Designing a minibinder against a Fis family transcriptional regulator

The target is a Fis family transcriptional regulator from Gammaproteobacteria, possibly a single domain of the full protein. Its binding site is an exposed strand edge flanked by helices and loops.

Target sequence: MAKPQSKTEKKIDNNIRVTLTAVCEQLLKDIPGFKWLTHQANYTNFPASLLITCVFETEQDKNNAEQNGDKSKIEKLIQAKLLRAGIKFKAIGKQVVLDSEEACERDQQGDWAERLLVNGGREIRGNRPGFNR

The starting minibinder, 71 residues long: MEEEEERGRFIIRIYLEIGEDLVTVFIMALPPGMEELYRRLQDEDLSPEERRRLFREFMRRRREARRRERQ

Predicted complex (target, then binder):
Amino acid sequence: MAKPQSKTEKKIDNNIRVTLTAVCEQLLKDIPGFKWLTHQANYTNFPASLLITCVFETEQDKNNAEQNGDKSKIEKLIQAKLLRAGIKFKAIGKQVVLDSEEACERDQQGDWAERLLVNGGREIRGNRPGFNR
Amino acid sequence: MEEEEERGRFIIRIYLEIGEDLVTVFIMALPPGMEELYRRLQDEDLSPEERRRLFREFMRRRREARRRERQ
Repeated sequence: MAKPQSKTEKKIDNNIRVTLTAVCEQLLKDIPGFKWLTHQANYTNFPASLLITCVFETEQDKNNAEQNGDKSKIEKLIQAKLLRAGIKFKAIGKQVVLDSEEACERDQQGDWAERLLVNGGREIRGNRPGFNR
Repeated sequence: MEEEEERGRFIIRIYLEIGEDLVTVFIMALPPGMEELYRRLQDEDLSPEERRRLFREFMRRRREARRRERQ
């Protein structure tokens, strides 16, 4: 199954949780509109499956962060912290995504479990839905 | 004790299984007034169904609190 099974995987899982808790605290201080984050992993495909979603209050706050350099700051912080915890990203830009409470309310009636399965889970399962051309 | 007071808020972690193959952890500041519901979510004896139900209630209350802040 996708859960951490070995003692090593469980230790890695705990290390991620501790590290991203510290990230969350710093982002709450430093990044306008940031509210919380979630991480998802499938330990049969780790660390490539690690997906971190940073959630903003509004879609405008999220869009601002994508354009003003805050997304890059978030990526660099996460990459540096997890590297010190022994986790090296294969493609940080694909493994950190931004989202918003407003989008979830609009599209999933506030159900983050459903939204993360639909939107975030595609990266973990290894397929993109394809380009919008 | 003083360490907790100086932080001013607690960052919590909520585990949820999403689908068959995803380990998902939600990381956020504990919203004011939701300490008891968070404590219930920490109960290791919860079934997956009970945990999902409590999580939906937790997030519903978060949405309500957010709405009131916007008034």

Every structure and outcome here is computed, and none is measured.

In the starting complex, the binder's second strand pairs with the target strand running from Trp36 to Ala41, making backbone hydrogen bonds through binder Val23, Val25 and Ile27. On one face of this shared sheet, binder Ile11 and Ile27 meet the target helix around Thr21. On the other, binder Phe26 and Met28 lie against target Trp36. The binder's second helix brings Arg62 and Arg66 to an acidic patch formed by target Glu57, Glu101 and Glu105. Each candidate is built from the best design so far, called the baseline, and compared with it.

Candidate 1, L22D+T24S, performs about as well as the starting design in silico. Binder Leu22 rests against target Ile124, whereas the aspartate only grazes target Ala2, Ala41 and Asn42. Serine at binder position 24 keeps the threonine's hydrogen bond to target Gln40 but gives up its packing, which suggests that a hydroxyl is enough there. Neither substitution is carried forward.

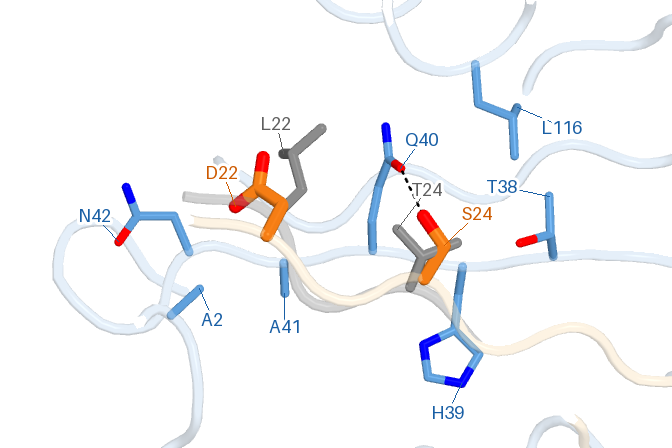
L22D+T24S near target Gln40, Ala41 and Asn42, with old side chains in gray, new ones in orange and target residues in blue. Throughout, dashed lines are the polar contacts of just the one model drawn; only those that persist from model to model count as bonds in the text.

Candidate 2 carries R9K+E20K, and its predicted binding is essentially unchanged. Binder Arg9 and Glu20 sit in loops and only brush target Leu28 and Met1, respectively, and neither lysine finds a lasting partner. The salt bridge from binder Glu17 to target Lys3 disappears, as it does in candidate 1, so that contact appears dispensable. The baseline stays.

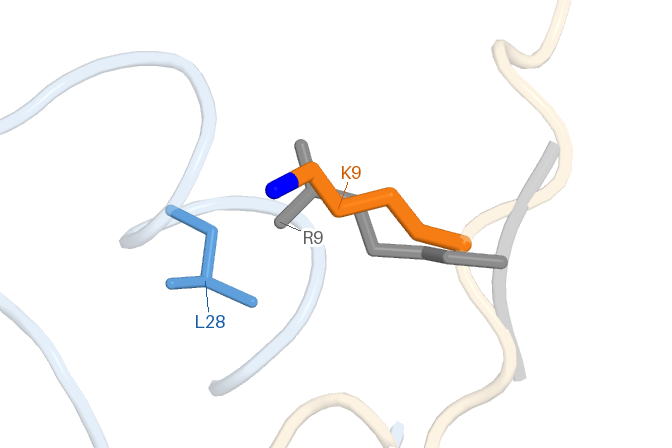
The R9K substitution beside target Leu28.

Candidate 3, V25R+I27G, is expected to be a far weaker binder and is discarded. In the baseline's second strand, Val25 lies against target Arg17 and His39, while Ile27 fits among target Leu20, Thr21, Cys24 and Leu37. The candidate cannot be placed reliably on the target, so there are no new contacts to interpret. Glycine removes a hydrophobic side chain and favors strands poorly, while arginine would put positive charge near target Arg17. Either could disrupt the pairing.

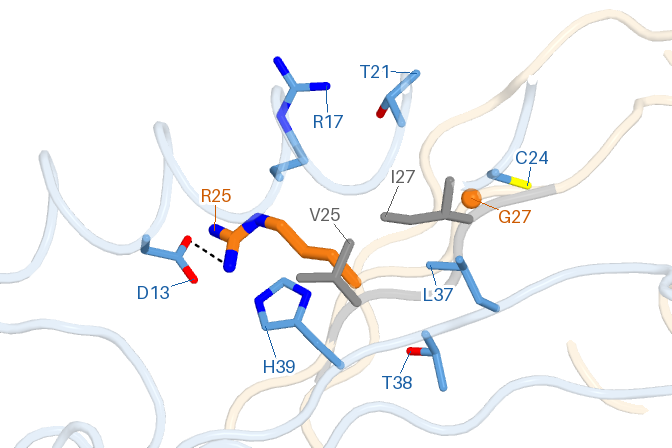
V25R+I27G with target Arg17, Thr21, Cys24, Leu37 and His39.

Candidate 4, M59E, outperforms the baseline in silico. Met59, in the binder's second helix, lies against target Trp36 and Trp112. Glutamate lets go of the first tryptophan but still touches the second and adds a hydrogen bond to its backbone. A carboxylate is a good acceptor for a backbone NH, and this bond plausibly outweighs the repulsion from nearby target Asp111. M59E becomes part of the baseline.

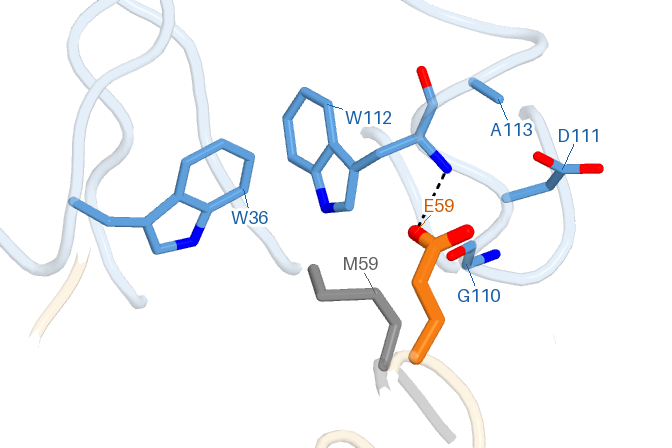
M59E among target Trp36, Asp111 and Trp112.

With R66F, candidate 5 is predicted to bind more weakly. Arg66, farther along the same binder helix, forms salt bridges with target Glu57, Glu101 and Glu105. Phenylalanine instead leans on target Lys35 and Trp36. That packing, even with new contacts elsewhere, apparently cannot replace a positive charge facing an acidic patch. The arginine is retained.

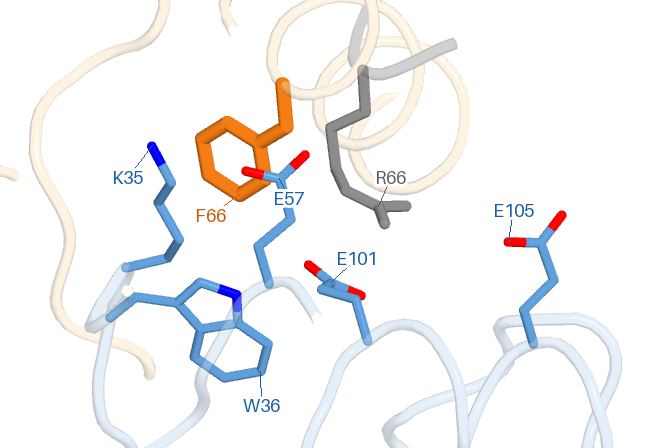
R66F with target Lys35, Trp36, Glu57, Glu101 and Glu105.

Candidate 6 combines V23M+E59K and underperforms by a wide margin in silico. At the start of the binder's second strand, methionine touches target Met1 instead of Lys3, and the backbone hydrogen bond to target Ala41 is gone. Binder Lys59 hardly reaches target Trp112 and lacks the glutamate's bond to its backbone. Both regions lose an attachment, so the cost cannot be assigned to either alone. Neither substitution is kept.

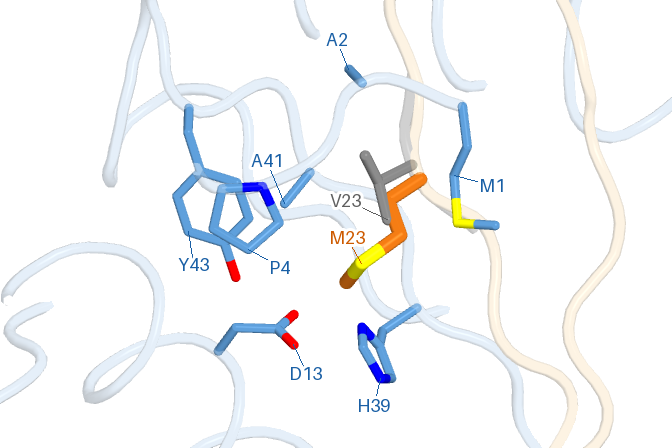
V23M near target Met1, Ala41 and Tyr43.

For candidate 7, F26D, the prediction is much weaker binding. Phe26 projects from the binder's second strand onto target Trp36 and Leu116. With aspartate there, the binder shifts, and the new residue pairs with the backbone of target Leu37 and hydrogen-bonds to target His39. The likely trouble is that a small charged group cannot cover the hydrophobic surface the ring occupies, and the rearranged contacts do not compensate. The phenylalanine stays.

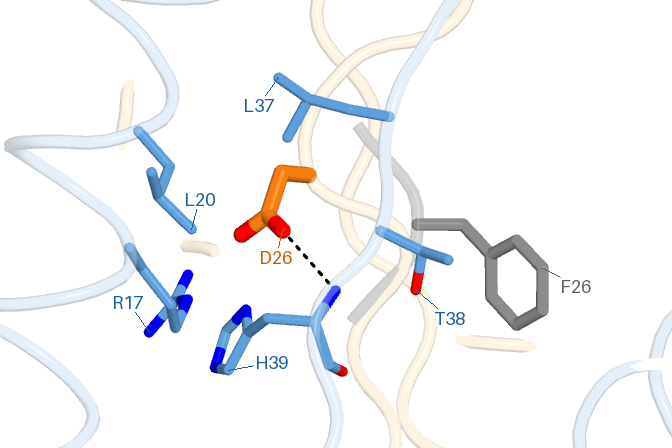
F26D near target Leu37, Thr38 and His39, with the old binder superimposed on the new pose.

Candidate 8, E2Q, comes out level with the baseline in silico. Binder position 2 lies in the N-terminal loop, where neither glutamate nor glutamine makes a persistent contact with the target. Removing a charge away from the interface seems to matter little, and the substitution is not adopted.

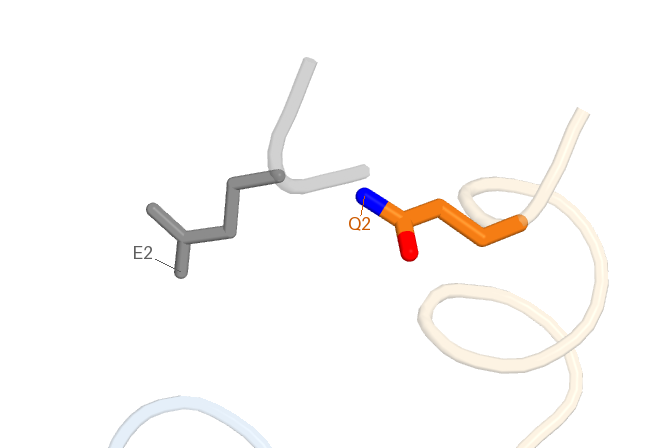
E2Q with the old binder superimposed on the new pose and no target residue near enough to draw.

Candidate 9 introduces R13Q and is expected to bind about as well as the baseline. Arg13, in the binder's first strand, lies against target Arg17 and hydrogen-bonds to target Thr21. Glutamine loses the packing but preserves the hydrogen bond, so a neutral polar side chain appears sufficient. The baseline keeps its arginine.

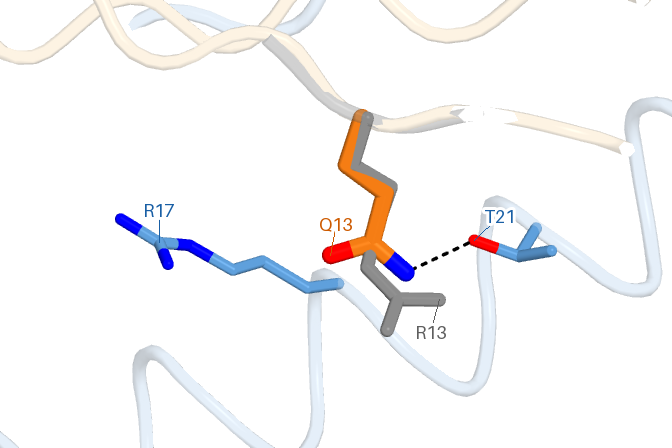
R13Q beside target Arg17 and Thr21.

Candidate 10, I27W+E59F, is predicted to bind far more weakly and is set aside. Binder Trp27 keeps the backbone pairing with target Leu37 and reaches target Arg17 and His39, hydrogen-bonding to the latter. However, target Thr21 loses both its packing with this position and its hydrogen bond with binder Arg13. Binder Phe59 touches target Trp36 and Trp112, as the original methionine does, without the glutamate's hydrogen bond. An oversized ring at position 27 and the missing acceptor at 59 may both contribute.

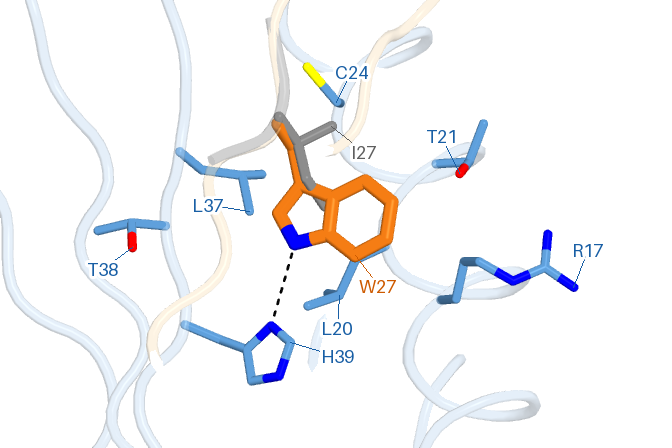
I27W among target Arg17, Leu20, Thr21, Cys24, Leu37 and His39.

In candidate 11, Y15A+V23K leaves predicted binding about where it is. Tyr15, in the binder's first strand, only skims target Lys3, and alanine makes no lasting contact. Binder Lys23 packs against target Tyr43 instead of Lys3 and, unlike the methionine in candidate 6, preserves the backbone bond to target Ala41. The pairing may therefore matter more here than the valine side chain itself. The baseline is unchanged.

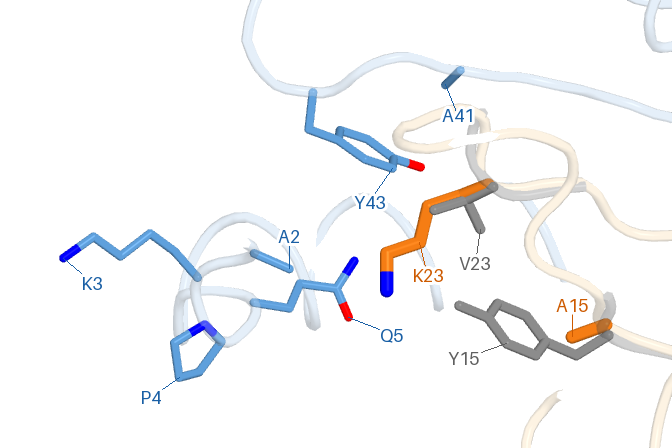
Y15A+V23K with target Lys3, Ala41 and Tyr43.

Candidate 12, R9K+D21M, underperforms heavily in silico and is not kept. Binder Lys9 gives up only faint contacts with target Leu28 and Lys29. In the loop before the binder's second strand, Asp21 makes a backbone hydrogen bond with target Asn42, which methionine trades for packing against target Gln40, Asn42 and Ile124. Binder Thr24 also loses its hydrogen bond to target Gln40. Since R9K is tolerated in candidate 2, disruption of these polar contacts is a plausible explanation, although D21M is never tested alone.

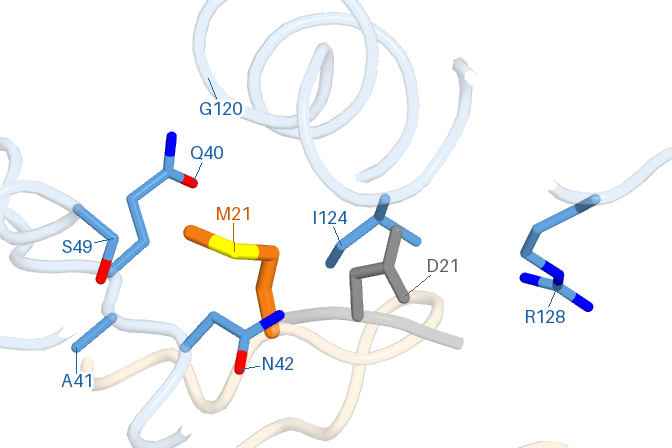
D21M near target Gln40, Asn42 and Ile124.

With I18T+R62K, candidate 13 is expected to be a weaker binder. The binder's loop residue Ile18 covers target Ala113 and Leu117, which the smaller, more polar threonine scarcely reaches. In the binder's second helix, Lys62 maintains the arginine's salt bridge to target Glu101. The contacts point toward lost hydrophobic packing, but a cost from the lysine cannot be excluded. Both substitutions are dropped.

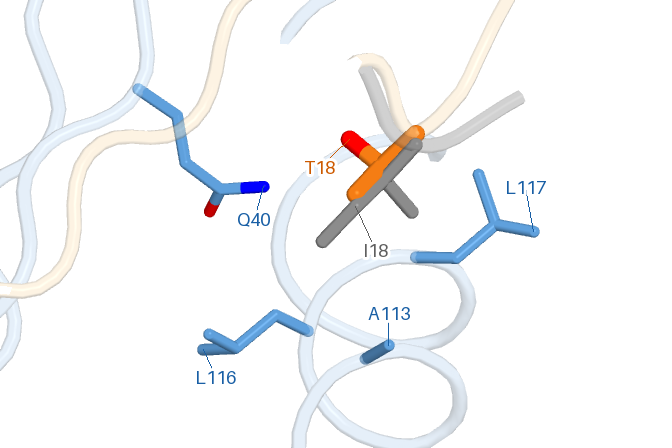
I18T with target Gln40, Ala113, Leu116 and Leu117.

Candidate 14, R13Q+R62W, underperforms the baseline in silico. Binder Gln13 keeps the contacts with target Arg17 and Thr21 and adds a hydrogen bond to the backbone of the former. Binder Trp62 rests on target Trp36 at the expense of the salt bridge to target Glu101, and binder Arg66 loses its bridge to target Glu105. Because R13Q alone is neutral on this baseline, R62W is the likely cause, echoing the exchange of charge for a ring in candidate 5. The baseline stands.

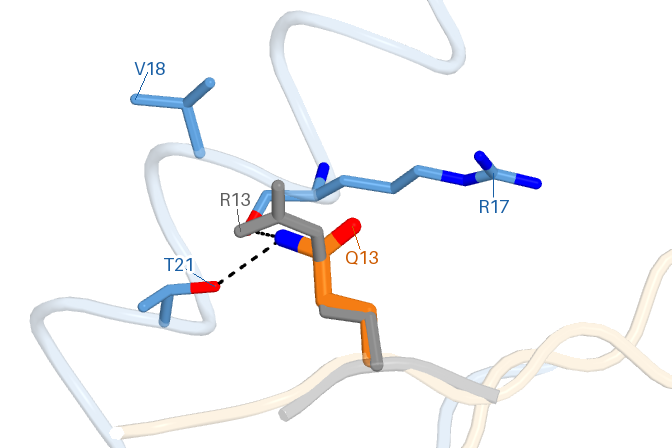
R13Q alongside target Arg17, Val18 and Thr21.

Candidate 15 carries E59R and is predicted to bind much more weakly. The arginine forms a salt bridge with target Asp111, relieving an apparent charge mismatch, but loses both the packing against target Trp112 and the hydrogen bond to its backbone. Together with the methionine, lysine and phenylalanine variants, this suggests that accepting that hydrogen bond matters more than complementing the nearest charge. Binder Glu59 remains.

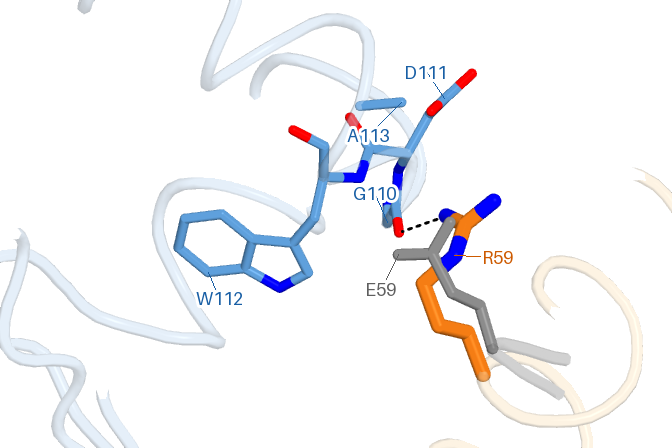
E59R beside target Gly110, Asp111, Trp112 and Ala113.

Candidate 16, L22R+E44P, is predicted to bind more tightly and becomes the baseline. Before the substitution, the binder's loop residue Leu22 touches target Gly120 and Ile124. Arginine lies against target Gln40 and Gly120, although its charge comes close to target Arg125. Binder position 44, in another loop, has no lasting target contact as either glutamate or proline. Proline might stiffen that loop, but the contacts do not clearly explain the gain, and neither substitution can be credited separately.

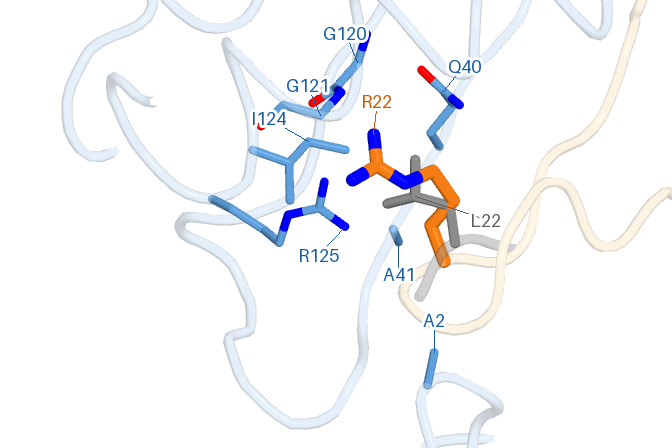
L22R with target Gln40, Gly120, Ile124 and Arg125.

The best design overall is candidate 16, which carries L22R+E44P+M59E relative to the start. It outperforms the starting design in silico, and its interface is predicted with confidence.

Final sequence: MEEEEERGRFIIRIYLEIGEDRVTVFIMALPPGMEELYRRLQDPDLSPEERRRLFREFERRRREARRRERQ

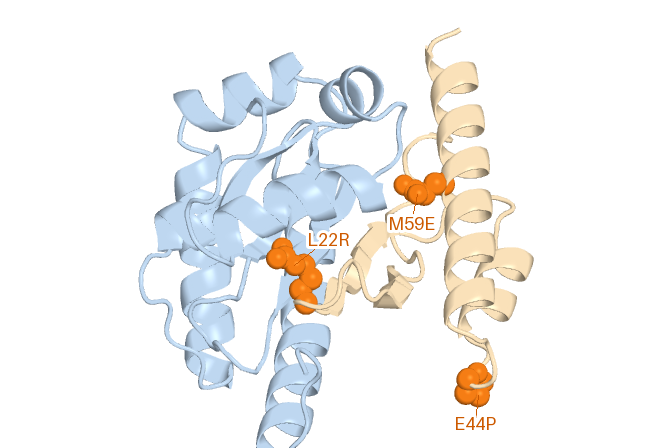
The whole final complex, with the target in pale blue, the binder in pale orange and the side chains of L22R+E44P+M59E as orange spheres.

The predictions favor a binder that pairs with the target's exposed strand through positions 23, 25 and 27 and supports that pairing with well-fitted hydrophobic side chains. The clearest case is binder Phe26 against target Trp36 and Leu116. Paired substitutions also argue, less directly, for keeping binder Ile18, Val25 and Ile27, along with the polar Asp21 beside target Asn42. Binder Arg22 and Pro44 are favored as a pair, while positions 2, 9, 13, 15, 20 and 24 appear to allow some variation.

On the binder's second helix, the predictions favor glutamate at 59 to engage the backbone of target Trp112, and positive side chains at 62 and 66 facing the target's glutamates. They disfavor aromatic rings in place of those arginines, aspartate at 26 and drastic changes of size or charge at 25 and 27. They also disfavor a positive residue at binder position 59, however inviting target Asp111 looks as a partner.